Mutations in a nanobody directed at a Streptococcus transposase

The nanobody covered a largely helical surface of a Streptococcus transposase, where lysine and arginine side chains lay among aromatic and aliphatic ones, next to the end of the target chain. All structures and outcomes described here were computed rather than measured, and remain unverified predictions.

Target sequence: MNSPITSIPGIGSRLGAIILAEIKTIHNFKNPNQLQAFAGLDPAIYQSGQMDNTGHMVKRGSSYLRYALIQAAKLISMYSPHFKAYLRLKISQGKHYNVAVTLVAKKLIRIIYHLLKNNQTFDEAKLR

Starting nanobody sequence: QVQLVESGGGLVQAGDSLRLSCAASGLTFSIFSMGWFRQAPGREREFVASIDFLGFSNYGTDSVKGRFAISRDNAKNTMYLQMNSLKPEDTAVYYCAADSDELGGGRADYWGQGTQVTVSS

Folding the sequences together gives this model.
């Protein structure tokens, strides 16, 4: 796997392959907000262009991408001091673990956008 | 004890530039979204600009986007708003805001006290 996102603690070849397959190309996304919404991590907005006129339920975002991000969020919270502290902060504020992990996933997808867009590897020191 | 302290406001002429600063303490600055809101007398507080923890910027209107530039320096725990080509309608109290998640909706975890910007014609 030759992708900058596998430099992220908790994203190895398996999760990286799922994430890249669902994104396809970062150029599908104008900004990180769009990628975050596509991953189902912005519940206020589902893709407005996904309504269809046949009466069929259309797919909304990518459940595979969301699943991969939740798994990666759990792992980065164990390996990254900054995300461990962030998760602890959200739990101390009264968030349930699953909610706090989802909030980590929201930050993680924005990191993924940045790394893919700029072809950069992850640098923990920039999060200190 | 989180503190956000704005500076750089003042009285200027139309067409002038100002740079606002917001110094933050008591938080892990590098993982917070930072932003600016403004409130003119008799008006609702409005979103001006935000910058996420990775440096991605959002702006409230196209007029602001073309004239204002938000930035951050994580080493100094400071966010900036460069305001160019100022107009009398930019006159307002400018507030620094910080949120551990996202900005843009009018809520934030922390607010500064505000700094006055007055643009005379």
């Amino acid at each position: 796997m030759n992708s900058p996102i596998t430099s992220i603690p908790g994203i190895g070849s398996r999760l990286g392959a799922i994430i890249l397959a669902e994104i396809k190309t970062i150029h599908n996304f104008k900004n990180p907000n769009q990628l975050q919404a596509f991953a189902g991590l912005d519940p206020a907005i589902y893709q407005s262009g996904q309504m269809d006129n046949t009466g069929h339920m259309v797919k909304r975002g990518s459940s595979y991408l969301r699943y991969a991000l939740i798994q990666a969020a759990k792992l980065i919270s164990m390996y990254s001091p900054h995300f461990k502290a962030y998760l602890r902060l959200k739990i101390s504020q009264g968030k349930h673990y699953n909610v706090a992990v989802t909030l980590v996933a929201k930050k993680l997808i924005r990191i993924i956008y940045h790394l893919l867009k700029n072809n950069q590897t992850f640098d923990e020191a920039k999060l200190r | 004890q989180v503190q956000l302290v704005e500076s750089g406001g003042g009285l200027v002429q139309a067409g002038d530039s100002l740079r606002l600063s917001c110094a933050a303490s008591g938080l892990t600055f590098s993982i917070f979204s930072m932003g600016w809101f403004r409130q003119a007398p008799g008006r609702e507080r409005e979103f001006v600009a935000s910058i996420d923890f990775l440096g991605f910027s959002n702006y409230g209107t196209d007029s602001v986007k073309g004239r204002f530039a938000i930035s951050r320096d994580n080493a100094k725990n400071t966010m900036y708003l460069q305001m160019n080509s100022l107009k009398p309608e930019d006159t307002a109290v400018y507030y620094c805001a910080a949120d551990s998640d996202e900005l843009g909706g009018g809520r934030a975890d922390y607010w500064g006290q505000g700094t006055q910007v007055t643009v005379s014609s």

Residues were numbered sequentially along each chain, not by an antibody scheme. All mutations were in the binder. At the start, its Ser30 and Ile31 in CDR1 met the target's chain end and Tyr86, respectively. Phe53 and Leu54 in CDR2 lay around target Ile111, while Ser100 and Glu102 in CDR3 engaged target Lys90 and Arg110.

In round 1, with S30G and F56V, predicted affinity for the target increased. Gly30 replaced serine's contacts with target Leu127 and Arg128 by a hydrogen bond between its backbone and that of Leu127. Neither residue at CDR2 position 56 held the target steadily. Binder Thr28 and Ser100 gained contacts with target His82 and Tyr86, suggesting a closer fit nearby. Both mutations were kept, although neither could be credited alone.

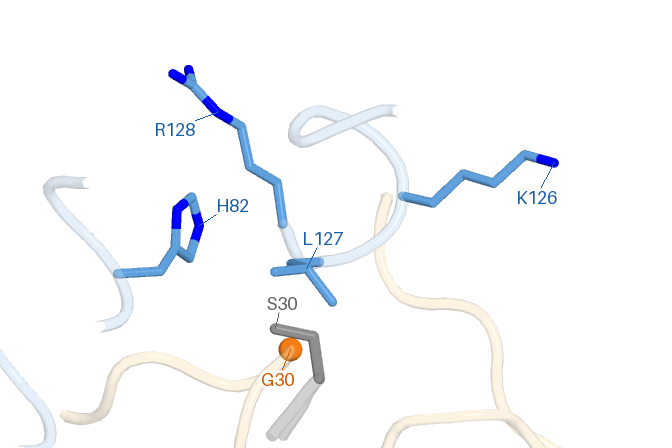
S30G near target His82, Leu127 and Arg128, with the old side chain gray, the new one orange and target residues blue. The close-ups each come from a single predicted structure, whose polar contacts are dashed; the discussion ignores those that don't recur across predictions.

In comparison to the running best, the round 2 binder carrying L54K and D109G showed a large loss of predicted affinity and could not be placed reliably. Leu54 had rested against target Arg110, Ile111 and His114, where lysine would bring a positive charge to a greasy, already basic patch. Asp109 in CDR3 had only grazed target Gln93, making L54K the likelier cause. Both were discarded.

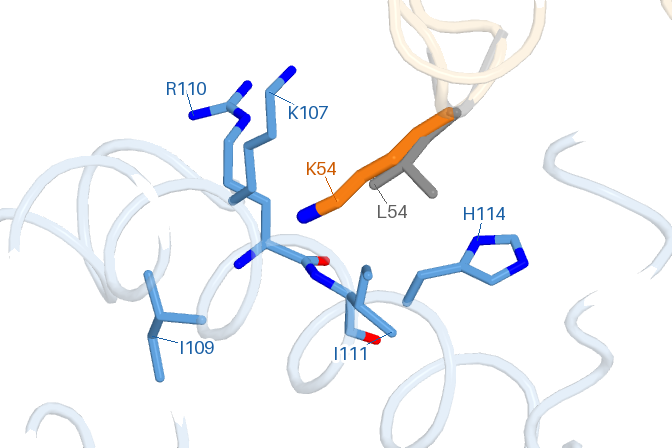
L54K, superimposed on the earlier design's pose, with target Lys107, Arg110, Ile111 and His114.

Relative to the running best, F32Y with L54K in round 3 was predicted to bind far worse, again without a dependable pose. Phe32 in CDR1 had touched target Leu89, a nonpolar partner with nothing to offer a hydroxyl. The recurrence of Lys54 strengthened the case against it and left the effect of tyrosine unknown. Neither was kept.

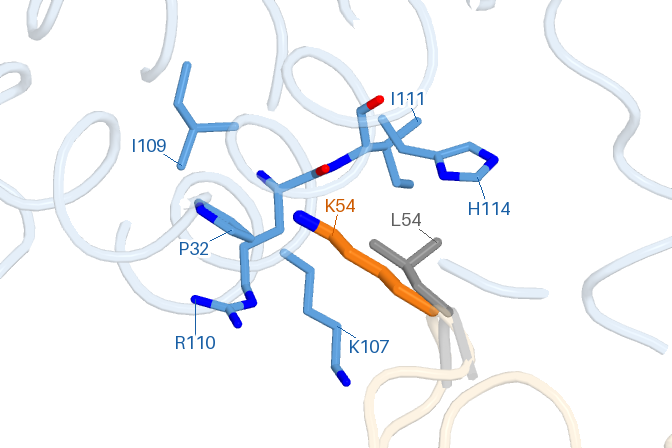
L54K, overlaid on the earlier design's pose, with target Pro32, Arg110, Ile111 and His114.

Versus the running best, F53Q with D101E in round 4 bound far worse in the model, and its position was uncertain. Phe53 had nestled among target Lys107, Ile111 and Leu127, a hydrophobic setting probably ill suited to glutamine. Asp101 in CDR3 had bonded to target Tyr86 and Lys90, and glutamate preserved its charge. The pair was dropped.

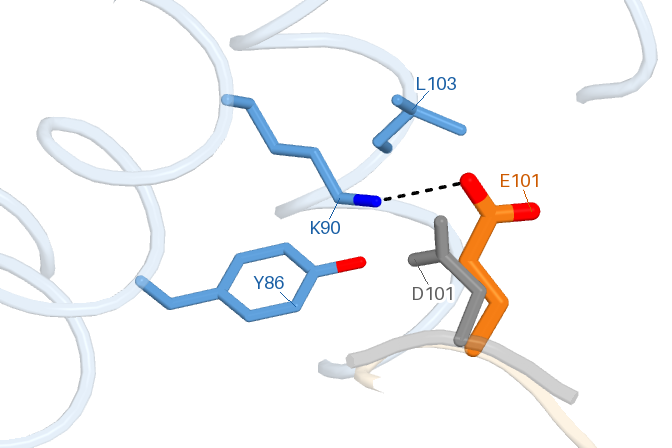
D101E with target Tyr86, Lys90 and Leu103.

The predicted affinity conferred by I31L and D101E in round 5 exceeded that of the running best. Leu31 retained isoleucine's contacts with target His82 and Tyr86 and its backbone hydrogen bond to Lys107, and also reached Phe83 and Leu127. The longer Glu101 gave up the bond to target Tyr86 but kept the Lys90 salt bridge and touched Leu103. Both were carried forward. Glutamate was evidently tolerated, which pointed to F53Q as the problem in round 4.

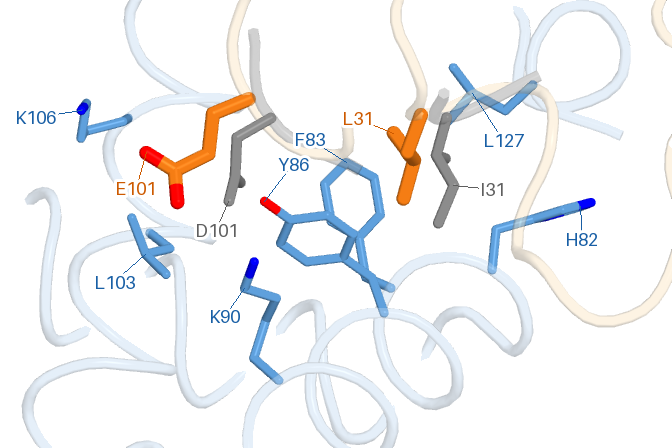
I31L and D101E with target His82, Phe83, Tyr86, Lys90, Leu103 and Leu127.

With L31Y and S100L in round 6, predicted affinity fell sharply and no convincing pose emerged. Tyrosine may have been too large for the site around target His82 and Tyr86, while leucine added bulk at position 100 and removed the hydroxyl that had bonded to target Lys90. Both were rejected.

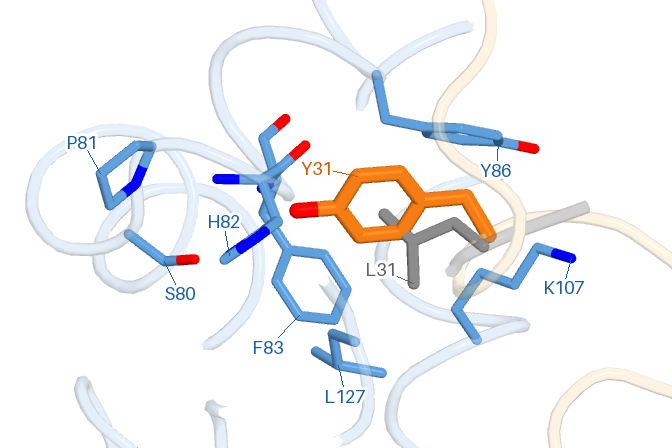
L31Y, superimposed on the earlier design's pose, with target His82, Phe83, Tyr86 and Leu127.

In comparison to the running best, the round 7 binder carrying T28S and L31I showed a large loss of computed affinity. CDR1 position 28 only brushed the target with either residue. Ile31 kept target Tyr86 and Leu127 but lost His82 and Phe83, and binder Phe32 left target Leu89. A new salt bridge from binder Asp52 to target Arg110 apparently did not compensate, and the pair was discarded.

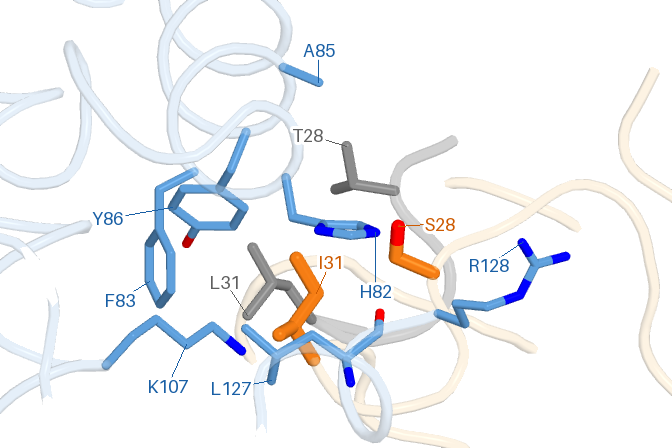
L31I and T28S with target His82, Phe83, Ala85, Tyr86 and Leu127.

Relative to the running best, G30S with D109E in round 8 was predicted to bind better. The restored Ser30 lay against target Leu127 and Arg128, replacing glycine's backbone hydrogen bonds. Asp109 had lacked a steady partner, whereas Glu109 formed a salt bridge with target Lys90, plausibly thanks to its extra methylene. Framework Asn74 also met target Arg128. Both mutations were kept, with their separate contributions unresolved.

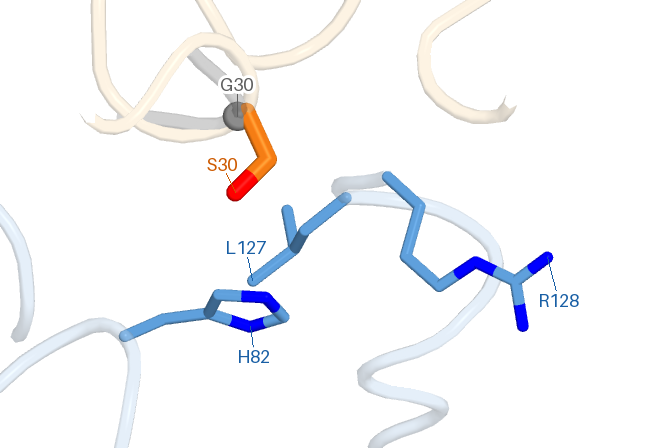
G30S with target His82, Leu127 and Arg128.

Versus the running best, S30G with S100A in round 9 bound worse in the model. Gly30 made only faint contact with target Leu127. Ala100 stayed against target Tyr86 but could not hydrogen-bond to Lys90, and binder Glu101 switched its salt bridge from that lysine to Lys106. A loosened hold on Lys90 may explain the decline, and neither mutation was retained.

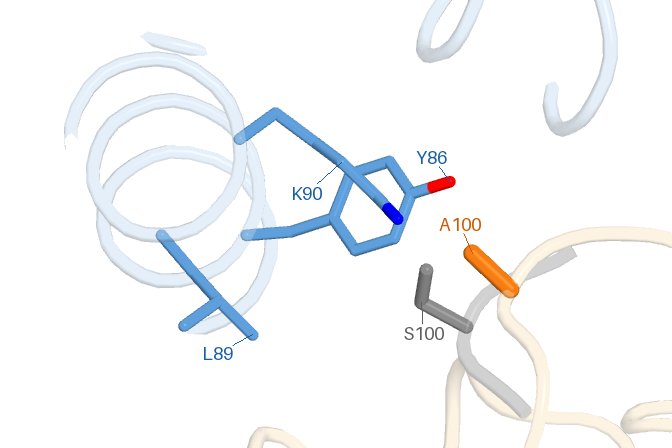
S100A with target Tyr86, Leu89 and Lys90.

The predicted affinity conferred by V56F alone in round 10 exceeded that of the running best. Valine had made no lasting contact, whereas the larger ring reached target Asn31 and Pro32. Binder Asp52 paired with target Arg110 and binder Asn58 bonded to target Asn33, although some contacts elsewhere lapsed. The mutation was kept. The same phenylalanine had lacked a steady partner at the start, so its value apparently depended on the rest of the binder.

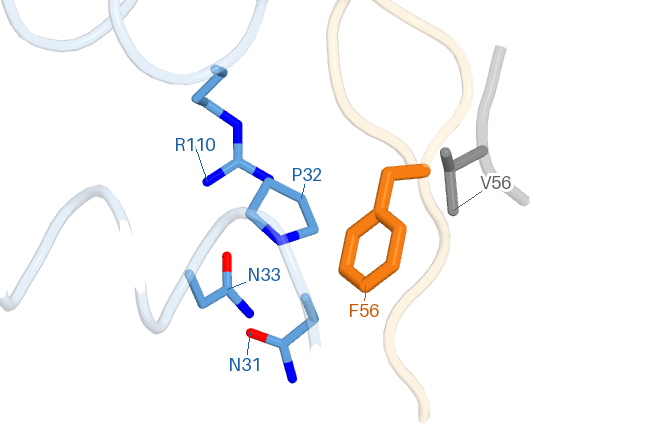
V56F with target Asn31, Pro32, Asn33 and Arg110.

With S30D in round 11, predicted affinity decreased. Aspartate touched target Arg128 as serine had, but formed no salt bridge with it. Binder Glu102 gained one with target Arg110, while CDR2 lost contacts with target Asn31, Asn33 and Arg110. The cost may therefore have arisen away from the mutation, which was dropped.

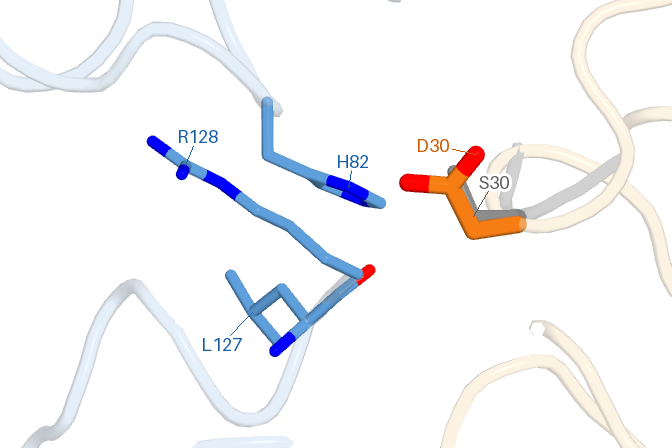
S30D with target His82, Leu127 and Arg128.

In comparison to the running best, the round 12 binder carrying L31F and D52N showed a large loss of predicted affinity. Phe31 kept leucine's partners and added target Leu89, which binder Phe32 relinquished. Neutral Asn52 lost the salt bridge to target Arg110, and binder Phe56 moved from target Asn31 and Pro32 to His114. Crowding in CDR1 or the lost charge could have been responsible, and both mutations were rejected.

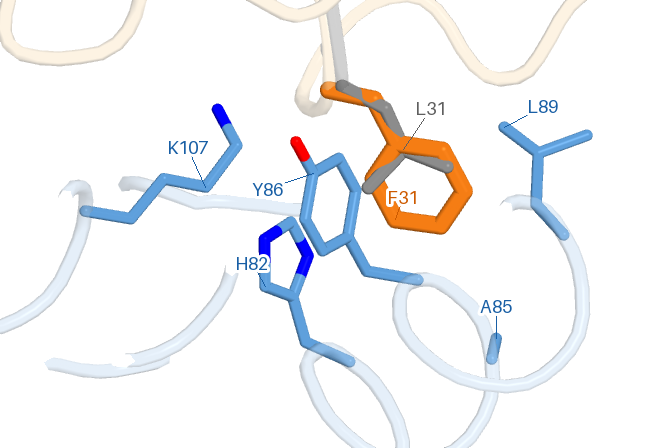
L31F with target His82, Ala85, Tyr86, Leu89 and Lys107.

Relative to the running best, L31I alone in round 13 was predicted to bind far worse. Isoleucine kept target His82, Tyr86 and Lys107 but lost Ala85, and binder Glu109 lost a hydrogen bond to target Gln93. These modest changes did not fully explain so large a drop. Together with rounds 5 and 7, however, the result suggested that branching next to the backbone fitted this site poorly. Leucine stayed.

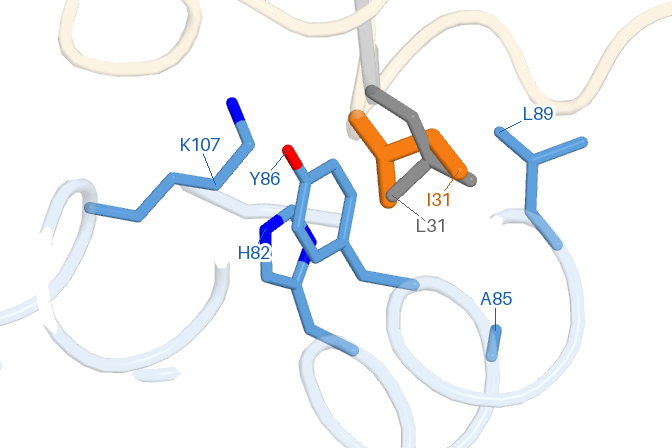
L31I with target His82, Ala85, Tyr86, Leu89 and Lys107.

Versus the running best, S30N with F56Y in round 14 bound far worse in the model. Asn30 touched target Leu127 instead of Arg128. Tyr56 hydrogen-bonded to target His114 and left Asn31 and Pro32, while binder Asn58 lost its bond to target Asn33. The hydroxyl may have drawn the ring from a better position. Neither mutation was kept.

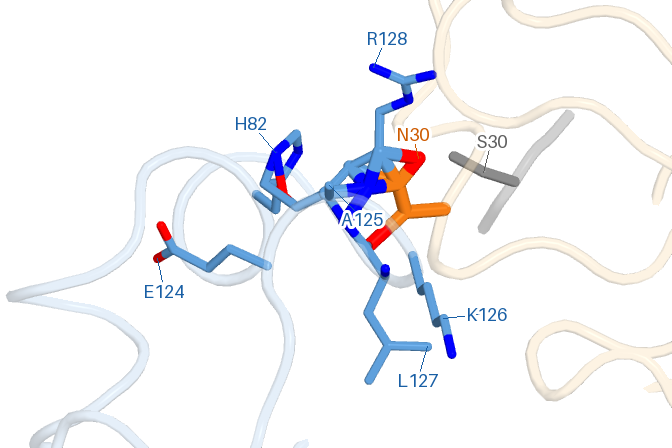
S30N with target His82, Lys126, Leu127 and Arg128.

The predicted affinity conferred by F32A and D52H in round 15 trailed that of the running best by a wide margin. Ala32 no longer reached target Leu89, His52 could not replace the salt bridge to target Arg110, and the binder shifted. Removing supports from both CDR1 and CDR2 probably unsettled the pose, and the pair was discarded.

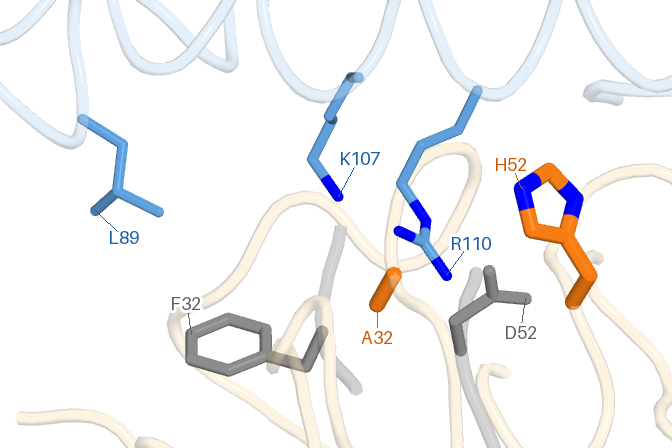
F32A and D52H with target Leu89, Lys107 and Arg110.

With S100Y and E102Y in round 16, predicted affinity dropped steeply and the binder's placement became unreliable. Ser100 had hydrogen-bonded to target Tyr86 and Lys90, and Glu102 to target Gln36. Large rings may not have fitted where these polar residues had sat, and both were rejected.

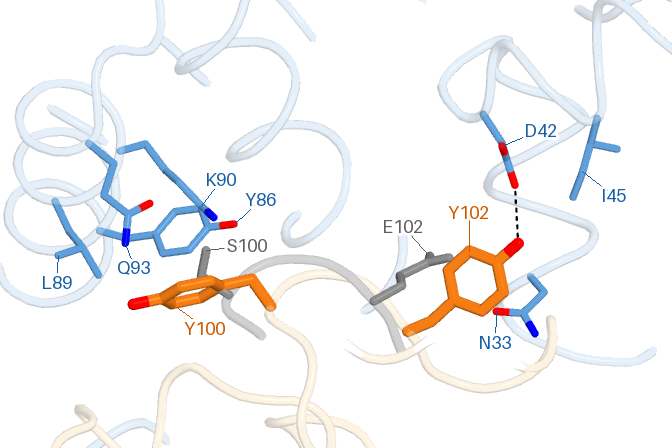
S100Y and E102Y with target Asn33, Tyr86, Leu89, Lys90 and Gln93.

In comparison to the running best, the round 17 binder carrying F56D and E101Y showed a large loss of computed affinity. Asp56 lost the ring's contacts with target Asn31 and Pro32. Tyr101 kept target Leu103 and bonded to Lys106, but gave up the Lys90 salt bridge. Either loss could have mattered, and neither mutation was retained.

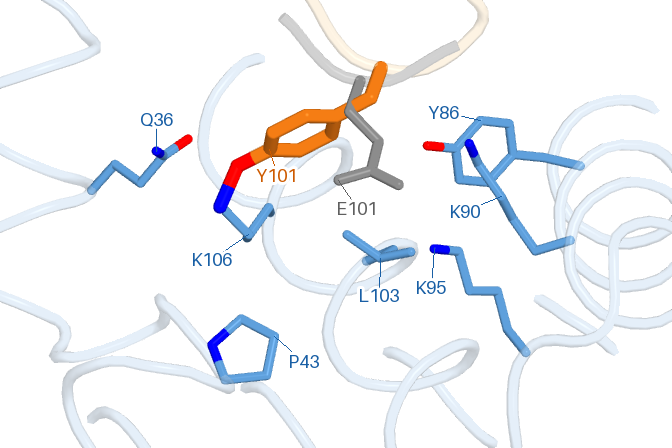
E101Y with target Tyr86, Lys90, Leu103 and Lys106.

Relative to the running best, S100A with E102G in round 18 was predicted to bind far worse. Ala100 kept the backbone bond to target Tyr86 but lost the bond to Lys90. Gly102 lost target Gln36 and may also have made CDR3 more flexible. Both were discarded.

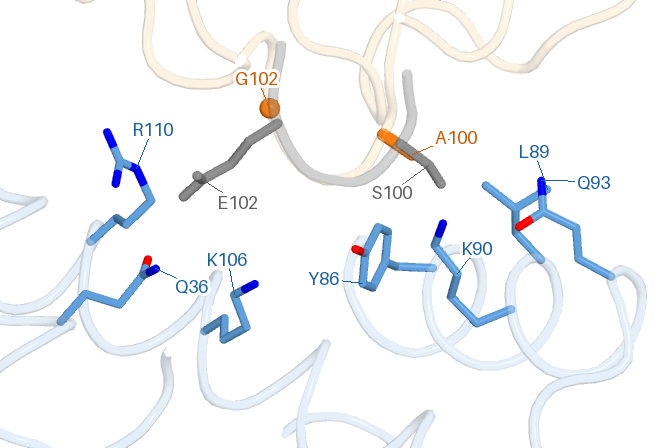
S100A and E102G with target Gln36, Tyr86, Lys90 and Arg110.

The best design overall came from round 10. It had a confidently modelled interface and was predicted to bind far better than the start. It differed by I31L, D101E and D109E, since positions 30 and 56 had reverted.

Final nanobody sequence: QVQLVESGGGLVQAGDSLRLSCAASGLTFSLFSMGWFRQAPGREREFVASIDFLGFSNYGTDSVKGRFAISRDNAKNTMYLQMNSLKPEDTAVYYCAADSEELGGGRAEYWGQGTQVTVSS

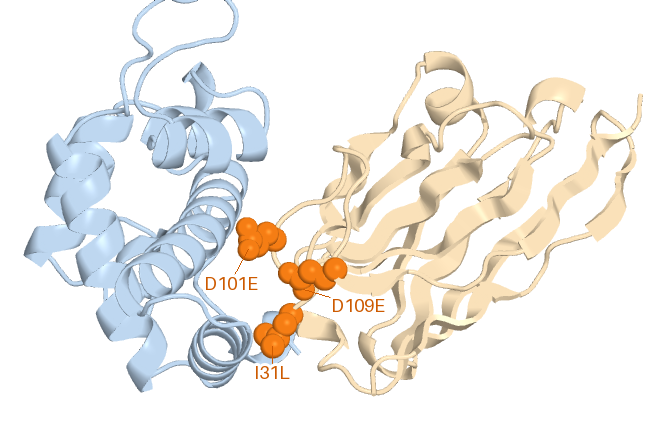
The final complex, with the target pale blue, the binder pale orange and side chains that differ from the start as orange spheres.

Overall, the predictions favored hydrophobic side chains of well-matched shape, flanked by acidic ones. Single mutations supported leucine over isoleucine at binder position 31, against target His82, Ala85 and Tyr86; phenylalanine over valine at 56, against target Asn31 and Pro32; and serine over aspartate at 30, beside target Arg128. Paired mutations suggested keeping binder Phe32 on target Leu89, and binder Phe53 and Leu54 around target Ile111. They also favored binder Asp52 opposite target Arg110, binder Glu102 near target Gln36, and binder Ser100, Glu101 and Glu109 around target Lys90. The predictions argued against lysine at 54, glutamine at 53, aromatic rings at 31, bulk at 100 and loss of the acids facing the target's basic residues, although each of these was tested only alongside another mutation.